# A nanobody against a DUF3870 domain-containing protein

The target was a DUF3870 domain-containing protein from Actinomycetes: MIVAEVQPVHWDTAPVAKRDSIIVIGYARVAAGAAAHAVQEHLAISLRIDRETHVVTEVDSTAATGLVRRWLAELLTGVDFSADITPLLAEIETAYLGHGNGAIRQAIGDAWRRYAARAAK

The starting nanobody, numbered sequentially along its chain, was: QVQLVESGGGMVQPGGSLRLSCAASGFDFEFSSMSWVRRAPGKGPEWVSTINAFLGEKSYAESVEGRFTISRDNAKNTLYLQMNSLKPEDTALYYCAKGTSFRGEPSLDYWGQGTQVTVSS

Structure prediction before any mutation:
């Protein structure tokens, strides 16, 4: 059975998800031979992370093409940053054929380190 | 090409101590949660301890809590298990272990050859 779920929205309350989340951005330098370097010298991957669960809920990036941006969003949404992310990094290493593979993995690692450092406080 | 090589096992009298090491390669150890699992003669695998990468949080099986300490050195890609107040029931083959899933329940799919710990008078 498929039933449309109705959620009440009240103007006098802030959305709980926005109060319980943080934006973390990871950066990497794009290699000189890559087409993305001609447009932007750095790759940025922006993650919204739920502070209680440490799960990535939204993803955006400066990847040069919309297909790669959507693929990164699909791949990273649902990832638990408090868990082992090395299988995620290994998946990227094999699933992305082209310049920028290292930059993508580096940017994800940079975001993870930044988030872990914040969570330790 | 994940490689996990345990060492530091041996024979020791009850009440003694041993320190196990696990040399890791083929993955980004810094981002990985790592576990110790043991297999006593005639028994299935028993989880012993886990240390996560995110905050370095440690957890232990009830049977070893207070006596064993898990730790890691990311600069050396090495996992440790300090075992104090050893008992004959700690006699087992000890493995360090790592999972492969980032989109479901974690599992421990990679483990080494193990190092033998024997506690007897």
């Amino acid at each position: 059975m498929i039933v449309a779920e109705v959620q009440p929205v009240h103007w006098d309350t802030a959305p709980v998800a926005k109060r319980d989340s943080i934006i973390v951005i990871g950066y990497a330098r794009v290699a000189a031979g890559a087409a993305a370097h001609a447009v932007q010298e750095h790759l940025a991957i922006s993650l919204r992370i739920d502070r209680e669960t440490h799960v990535v809920t939204e993803v955006d990036s400066t990847a040069a093409t919309g297909l790669v941006r959507r693929w990164l969003a699909e791949l990273l949404t649902g990832v638990d940053f408090s868990a082992d992310i090395t299988p995620l990094l290994a998946e990227i290493e094999t699933a992305y054929l082209g310049h920028g593979n290292g930059a993508i993995r580096q940017a994800i690692g940079d975001a993870w380190r930044r988030y872990a450092a914040r969570a330790a406080k | 090409q994940v490689q996990l090589v345990e060492s530091g096992g041996g024979m020791v009298q009850p009440g003694g101590s041993l320190r196990l090491s696990c040399a890791a390669s083929g993955f980004d150890f810094e981002f990985s949660s790592m576990s110790w699992v043991r297999r006593a003669p005639g028994k299935g695998p028993e989880w012993v301890s886990t240390i996560n990468a995110f905050l370095g949080e440690k957890s232990y099986a009830e049977s070893v809590e207070g006596r064993f300490t898990i730790s890691r050195d990311n600069a050396k890609n090495t996992l440790y298990l300090q075992m104090n107040s050893l008992k004959p029931e700690d006699t087992a083959l000890y493995y360090c272990a790592k999972g492969t899933s980032f989109r479901g329940e974690p599992s421990l799919d990679y483990w080494g050859q193990g190092t033998q710990v024997t506690v007897s008078s």

All structures described here, and all gains, losses and unchanged results, were computed rather than measured.

## CDR2 and CDR3 at the margins of the site

With N52→K, the binder was predicted to hold the target more firmly. Both asparagine and lysine at this CDR2 position only grazed the target's S82, so the contacts did not explain the gain. The added positive charge may have helped at longer range. This variant became the running best.

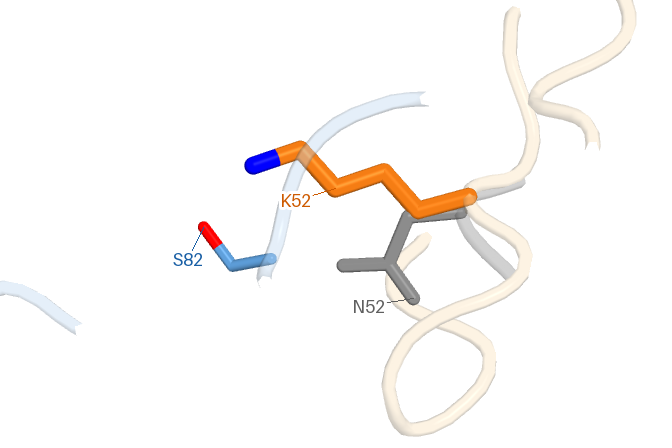
N52→K beside target S82, with the old side chain in gray, the new one in orange and the target in blue. These views use one predicted model apiece and draw its polar contacts as dashes; the description keeps to bonds found in a majority of the models.

With S101→D applied, predicted binding was maintained. The CDR3 serine had brushed the target's P87, and aspartate made no lasting contact, which suggested that little depended on that touch. The running best kept serine.

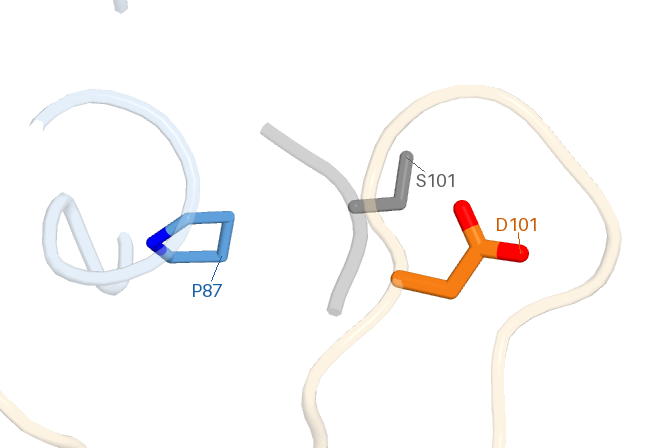
S101→D beside target P87.

## CDR1 against the target's helices and D84 loop

As for F31→W, the binder ended up binding far worse in the prediction. This CDR1 phenylalanine had nestled among the target's helical residues I85, L89, G109, W112 and R113, whereas the tryptophan variant could not be placed reliably. The larger indole probably did not fit a space suited to a phenyl ring. F31 was retained.

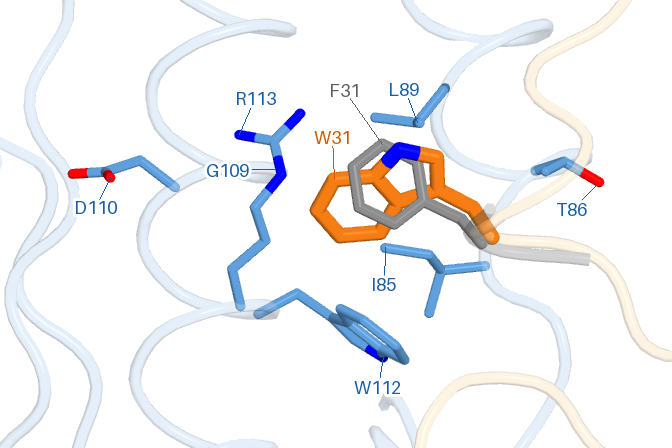
F31→W laid onto the earlier pose, among target I85, L89, G109, W112 and R113.

Upon S33→T, the complex was predicted to form much more readily. Threonine preserved the backbone hydrogen bond from this CDR1 position to the target's D84 and also packed against that residue. Its extra methyl group plausibly improved the fit to the loop, outweighing the loss of binder E30's packing on target R113 and binder S32's hydrogen bond to D84. T33 joined K52 in the running best.

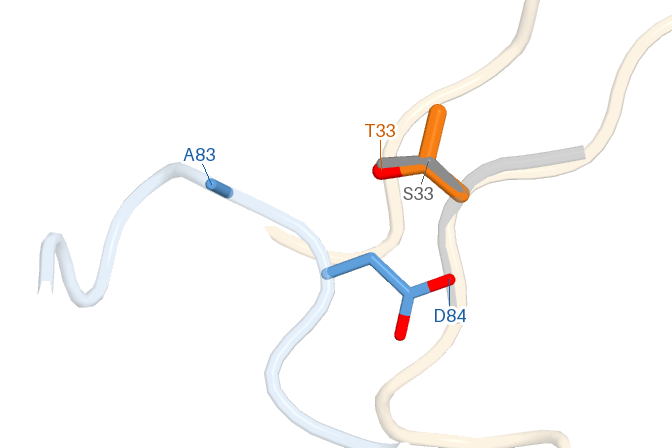
S33→T beside target A83 and D84.

## Around the target's S82 to L89 stretch

The next step, K52→Y, weakened predicted affinity. Lysine's light touch on target S82 disappeared, and tyrosine found no steady partner, although binder E30 regained its packing against target R113. The ring apparently offered nothing to replace the flexible, charged side chain, and K52 stayed.

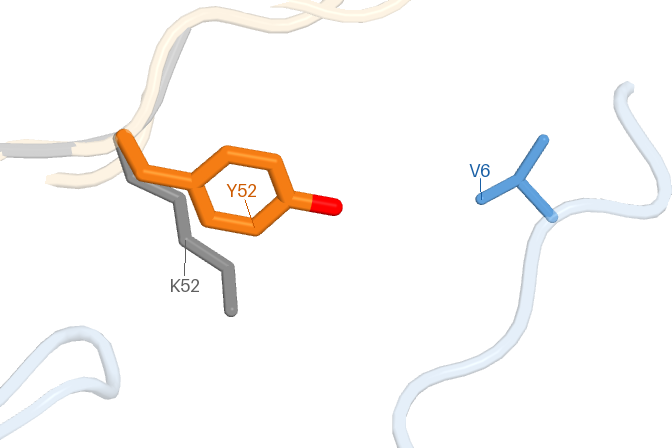
K52→Y near target V6, with the old binder laid onto the new pose.

With S101→I, the binder was expected to hold the target far less firmly. Serine had lain at the edge of target D84 and P87, while isoleucine made no stable contact. Elsewhere, binder K98 lost its salt bridge to target D84, and binder D28 and F31 lost their packing on target L89 and R113, respectively, although binder K52 gained a hydrogen bond to the backbone of target S82. The branched, hydrophobic side chain seemed to unsettle the wider interface and was not kept.

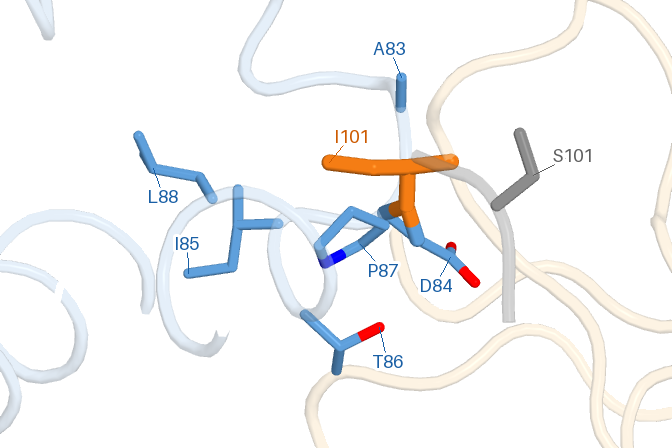
S101→I near target A83 to L88, with the old binder laid onto the new pose.

With F31→K applied, computed binding was greatly reduced. Phenylalanine's seat against target I85, L89, G109, W112 and R113 gave way to a complex with no dependable arrangement. Lysine lacked the flat aromatic face and would presumably have carried a charge into a largely nonpolar site bordered by arginine. The running best was unchanged.

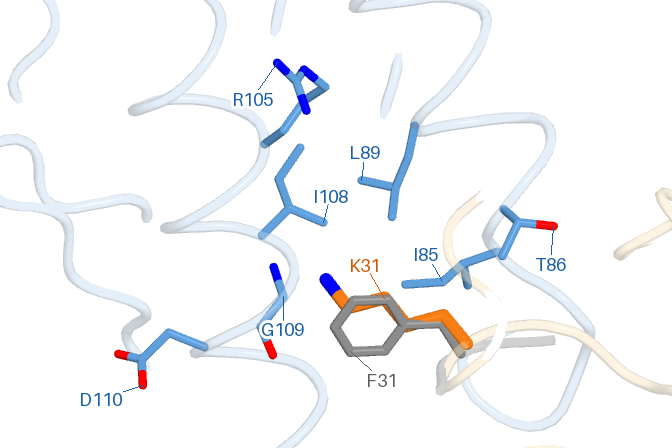
F31→K laid onto the earlier pose, near target I85, L89, R105, I108 and G109.

As for S101→R with F102→I, the binder was predicted to bind about as well as before. Arginine skimmed target P87 but no longer D84. At binder position 102, isoleucine kept phenylalanine's packing on target V79 and L88 and exchanged P87 for I85. This hydrophobic patch appeared to accept an aliphatic side chain, though the substitutions could have offset each other. Neither was carried forward.

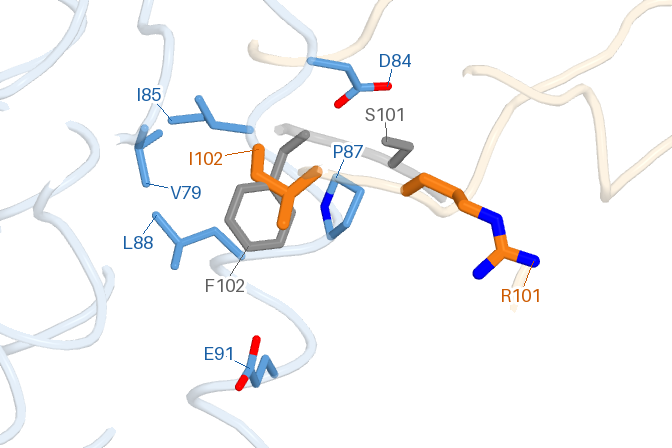
S101→R and F102→I with target V79, D84, I85, P87, L88 and E91.

Upon D28→E and S101→K, the modelled complex formed more readily. In CDR1, glutamate retained aspartate's packing on target L89 and added a salt bridge to target R105, probably through the reach of its extra methylene. Lysine, like serine, only brushed target D84 and P87. The salt bridge offered a plausible explanation, but neither substitution was tested alone. Both entered the running best.

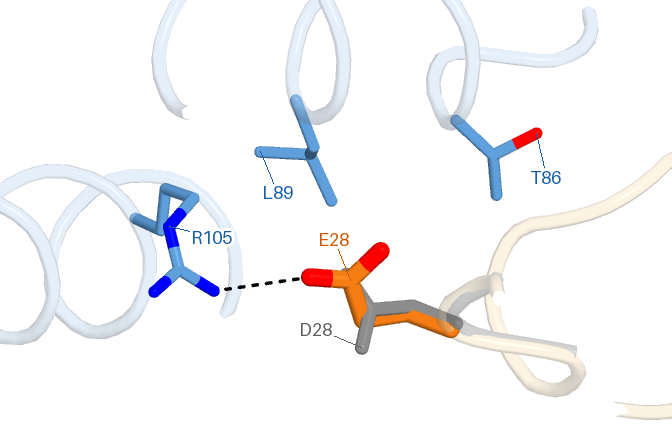
D28→E with target T86, L89 and R105.

## CDR2 and its surroundings

Together, S32→K and F54→M sharply weakened predicted affinity. Binder S32 had made glancing contact with target D84 and T86, while binder F54 had rested against the target's H54, S82, W112, Y115, A116 and A119. The variant had no reliable binding position. Lysine may have crowded the interface, methionine may have matched the aromatic patch poorly, or both. The pair was discarded.

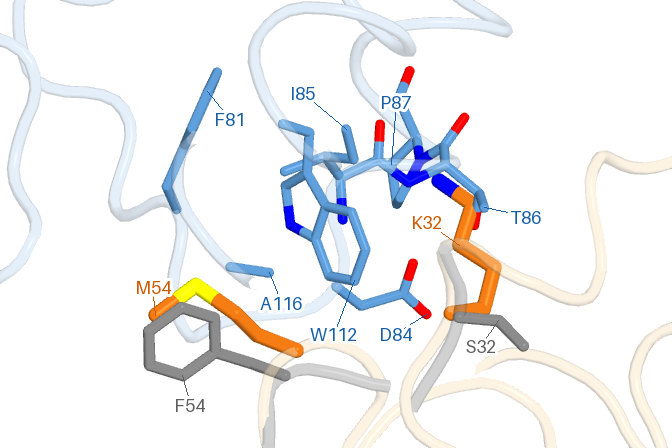
S32→K and F54→M laid onto the earlier pose, with target F81, D84, T86, W112 and A116.

With G56→N and K58→G, the binder was predicted to hold the target about as firmly. Neither CDR2 position had a steady target contact before or after, consistent with their lying outside the binding surface. The running best kept G56 and K58.

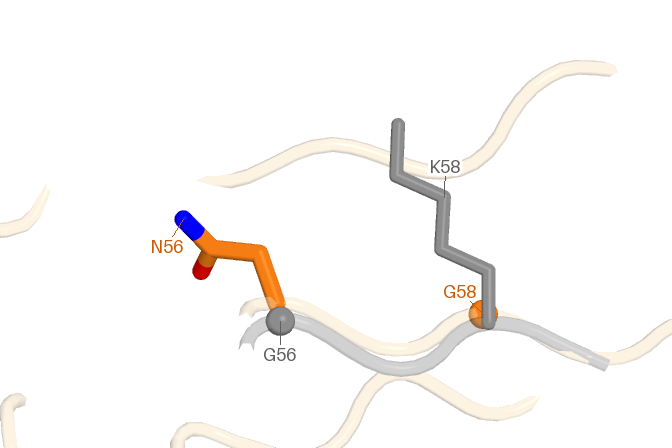
G56→N and K58→G, with the old binder laid onto the new pose and no target residue close enough to draw.

With K52→N applied, predicted binding was reduced. This reversed the first step, and again both residues merely grazed target S82. The preference for lysine thus persisted after the other substitutions, still without a contact to account for it. K52 was retained.

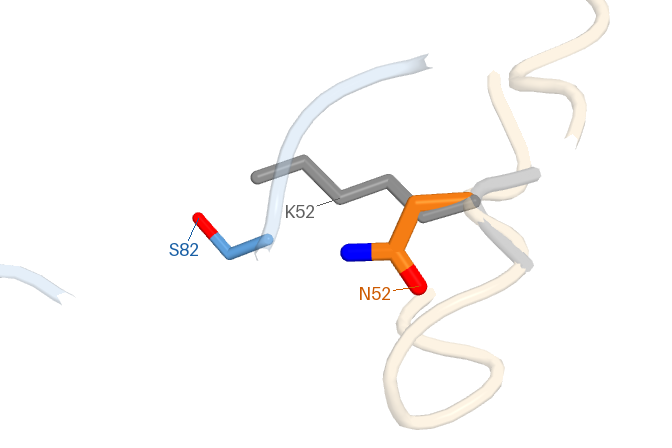
K52→N beside target S82.

## CDR3 and the target backbone near T77

As for R103→K, the modelled binder ended up binding about as well as before. Arginine had hydrogen-bonded to the backbone of target L75 and T77. Lysine did likewise, also reaching the backbone of target E74 and packing against G78, without a clear benefit. Either long, positively charged donor seemed to suit the backbone carbonyls here. R103 remained in the running best.

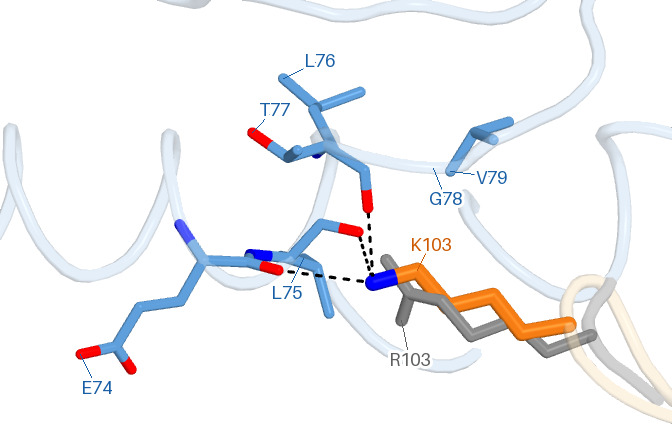
R103→K along target E74 to V79.

## The W112 helix and nearby loops

Upon F31→N, the complex was predicted to form far less readily. Where phenylalanine had fitted against target I85, L89, G109, W112 and R113, the small polar amide yielded no trustworthy pose. Taken with tryptophan and lysine, this suggested that the site depended on both the size and the nonpolar character of the ring. F31 stayed.

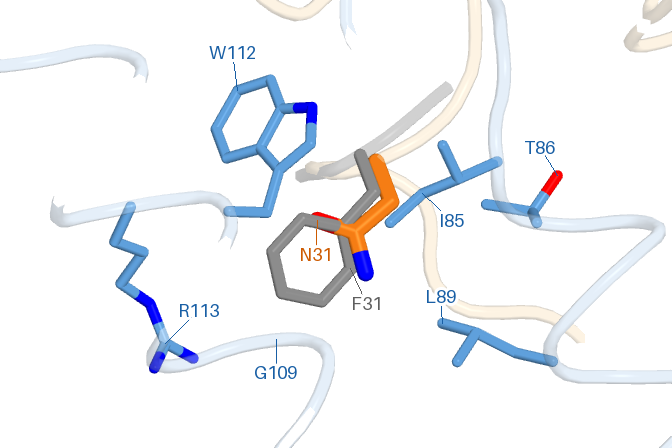
F31→N laid onto the earlier pose, among target I85, L89, G109, W112 and R113.

The substitution K52→Q lowered computed affinity. Glutamine touched target S82 as lightly as lysine had, while binder F102 lost its packing on target L75. The local contacts gave no explanation, but asparagine, tyrosine and glutamine were all uncharged and all fell short of lysine, consistent with a role for its charge. The running best kept K52.

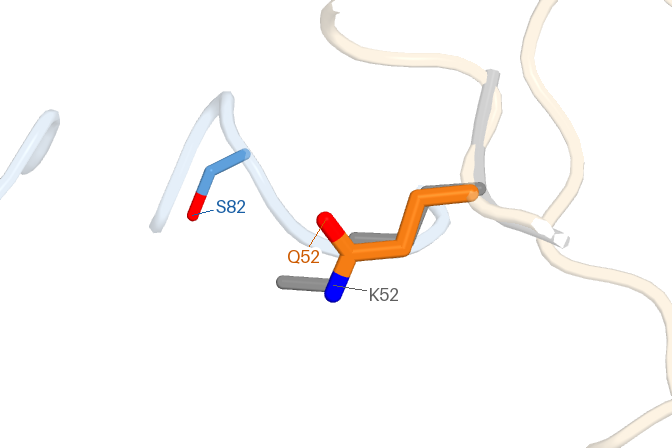
K52→Q beside target S82.

With A53→E and R103→T, the binder was expected to hold the target much less firmly. Glutamate in CDR2 still lay against target W112, as alanine had, but placed a charge beside the ring. Threonine in CDR3 lost arginine's hydrogen bonds to the backbone of target L75 and T77 and only skimmed G78 and V79. Binder F102 also slipped off target L75. Either partial burial of the acid or threonine's short reach could have been costly, and neither substitution was kept.

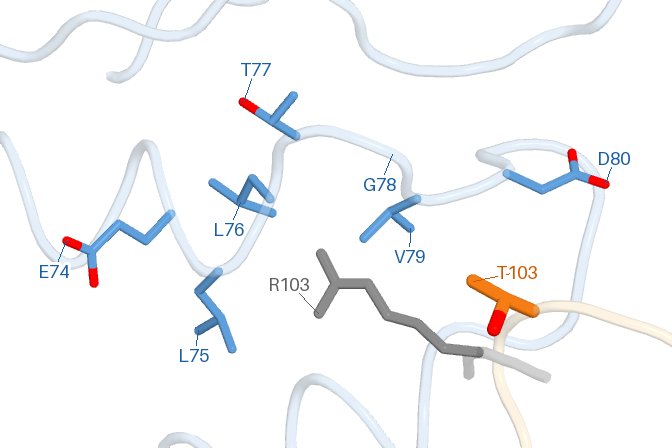
R103→T along target E74 to D80.

With E30→Y and K52→S applied, predicted binding was greatly reduced. Tyrosine in CDR1 packed against target W112 and R113 but gave up glutamate's salt bridge to R113. Serine lost lysine's faint contact with target S82, and binder E28 no longer packed on target L89. The missing salt bridge was a likely contributor, but other replacements of K52 had been harmful alone, so the loss could not be apportioned. The pair was set aside.

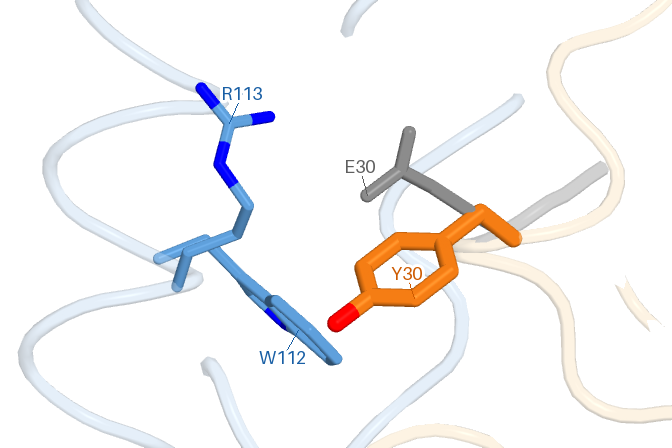
E30→Y beside target W112 and R113.

## The interface as a whole

The best design overall carried D28→E, S33→T, N52→K and S101→K. Its interface was modelled with confidence, and it was predicted to bind far better than the start.

Its sequence was: QVQLVESGGGMVQPGGSLRLSCAASGFEFEFSTMSWVRRAPGKGPEWVSTIKAFLGEKSYAESVEGRFTISRDNAKNTLYLQMNSLKPEDTALYYCAKGTKFRGEPSLDYWGQGTQVTVSS

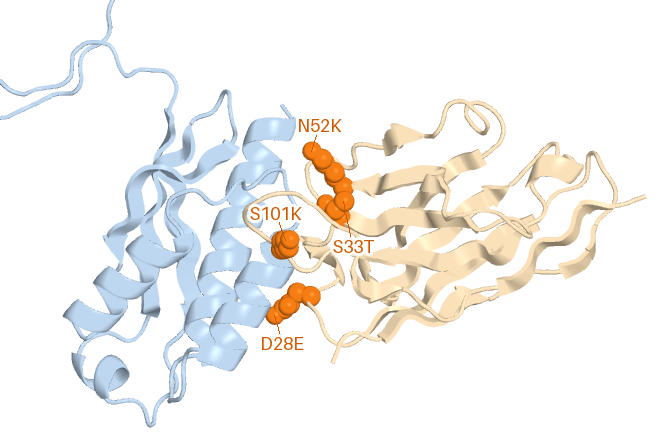
The final complex, with the target in pale blue, the binder in pale orange and the side chains that differ from the start as orange spheres.

The predictions favored a binder with well-fitted nonpolar side chains at the center. The clearest preference was for phenylalanine at 31, between the target's I85, L89 and W112. Binder A53, F54 and L55 covered the helix from target W112 to A120, and F102 covered the patch around target V79 and L88, where isoleucine appeared tolerable in a paired substitution.

Around this center, they favored glutamates at binder 28 and 30, facing target R105 and R113, and threonine at 33 with lysine at 98, both engaging target D84. A long, positively charged donor suited binder 103, and lysine was preferred at 52 despite its scant contact. Binder 101 accepted the polar and charged residues tried, and 56 and 58 seemed to matter little.

The predictions argued against a larger, charged or small polar residue at binder 31, uncharged replacements at 52 and isoleucine at 101. They also disfavored S32→K with F54→M, A53→E with R103→T, and E30→Y with K52→S, although these were judged only as pairs.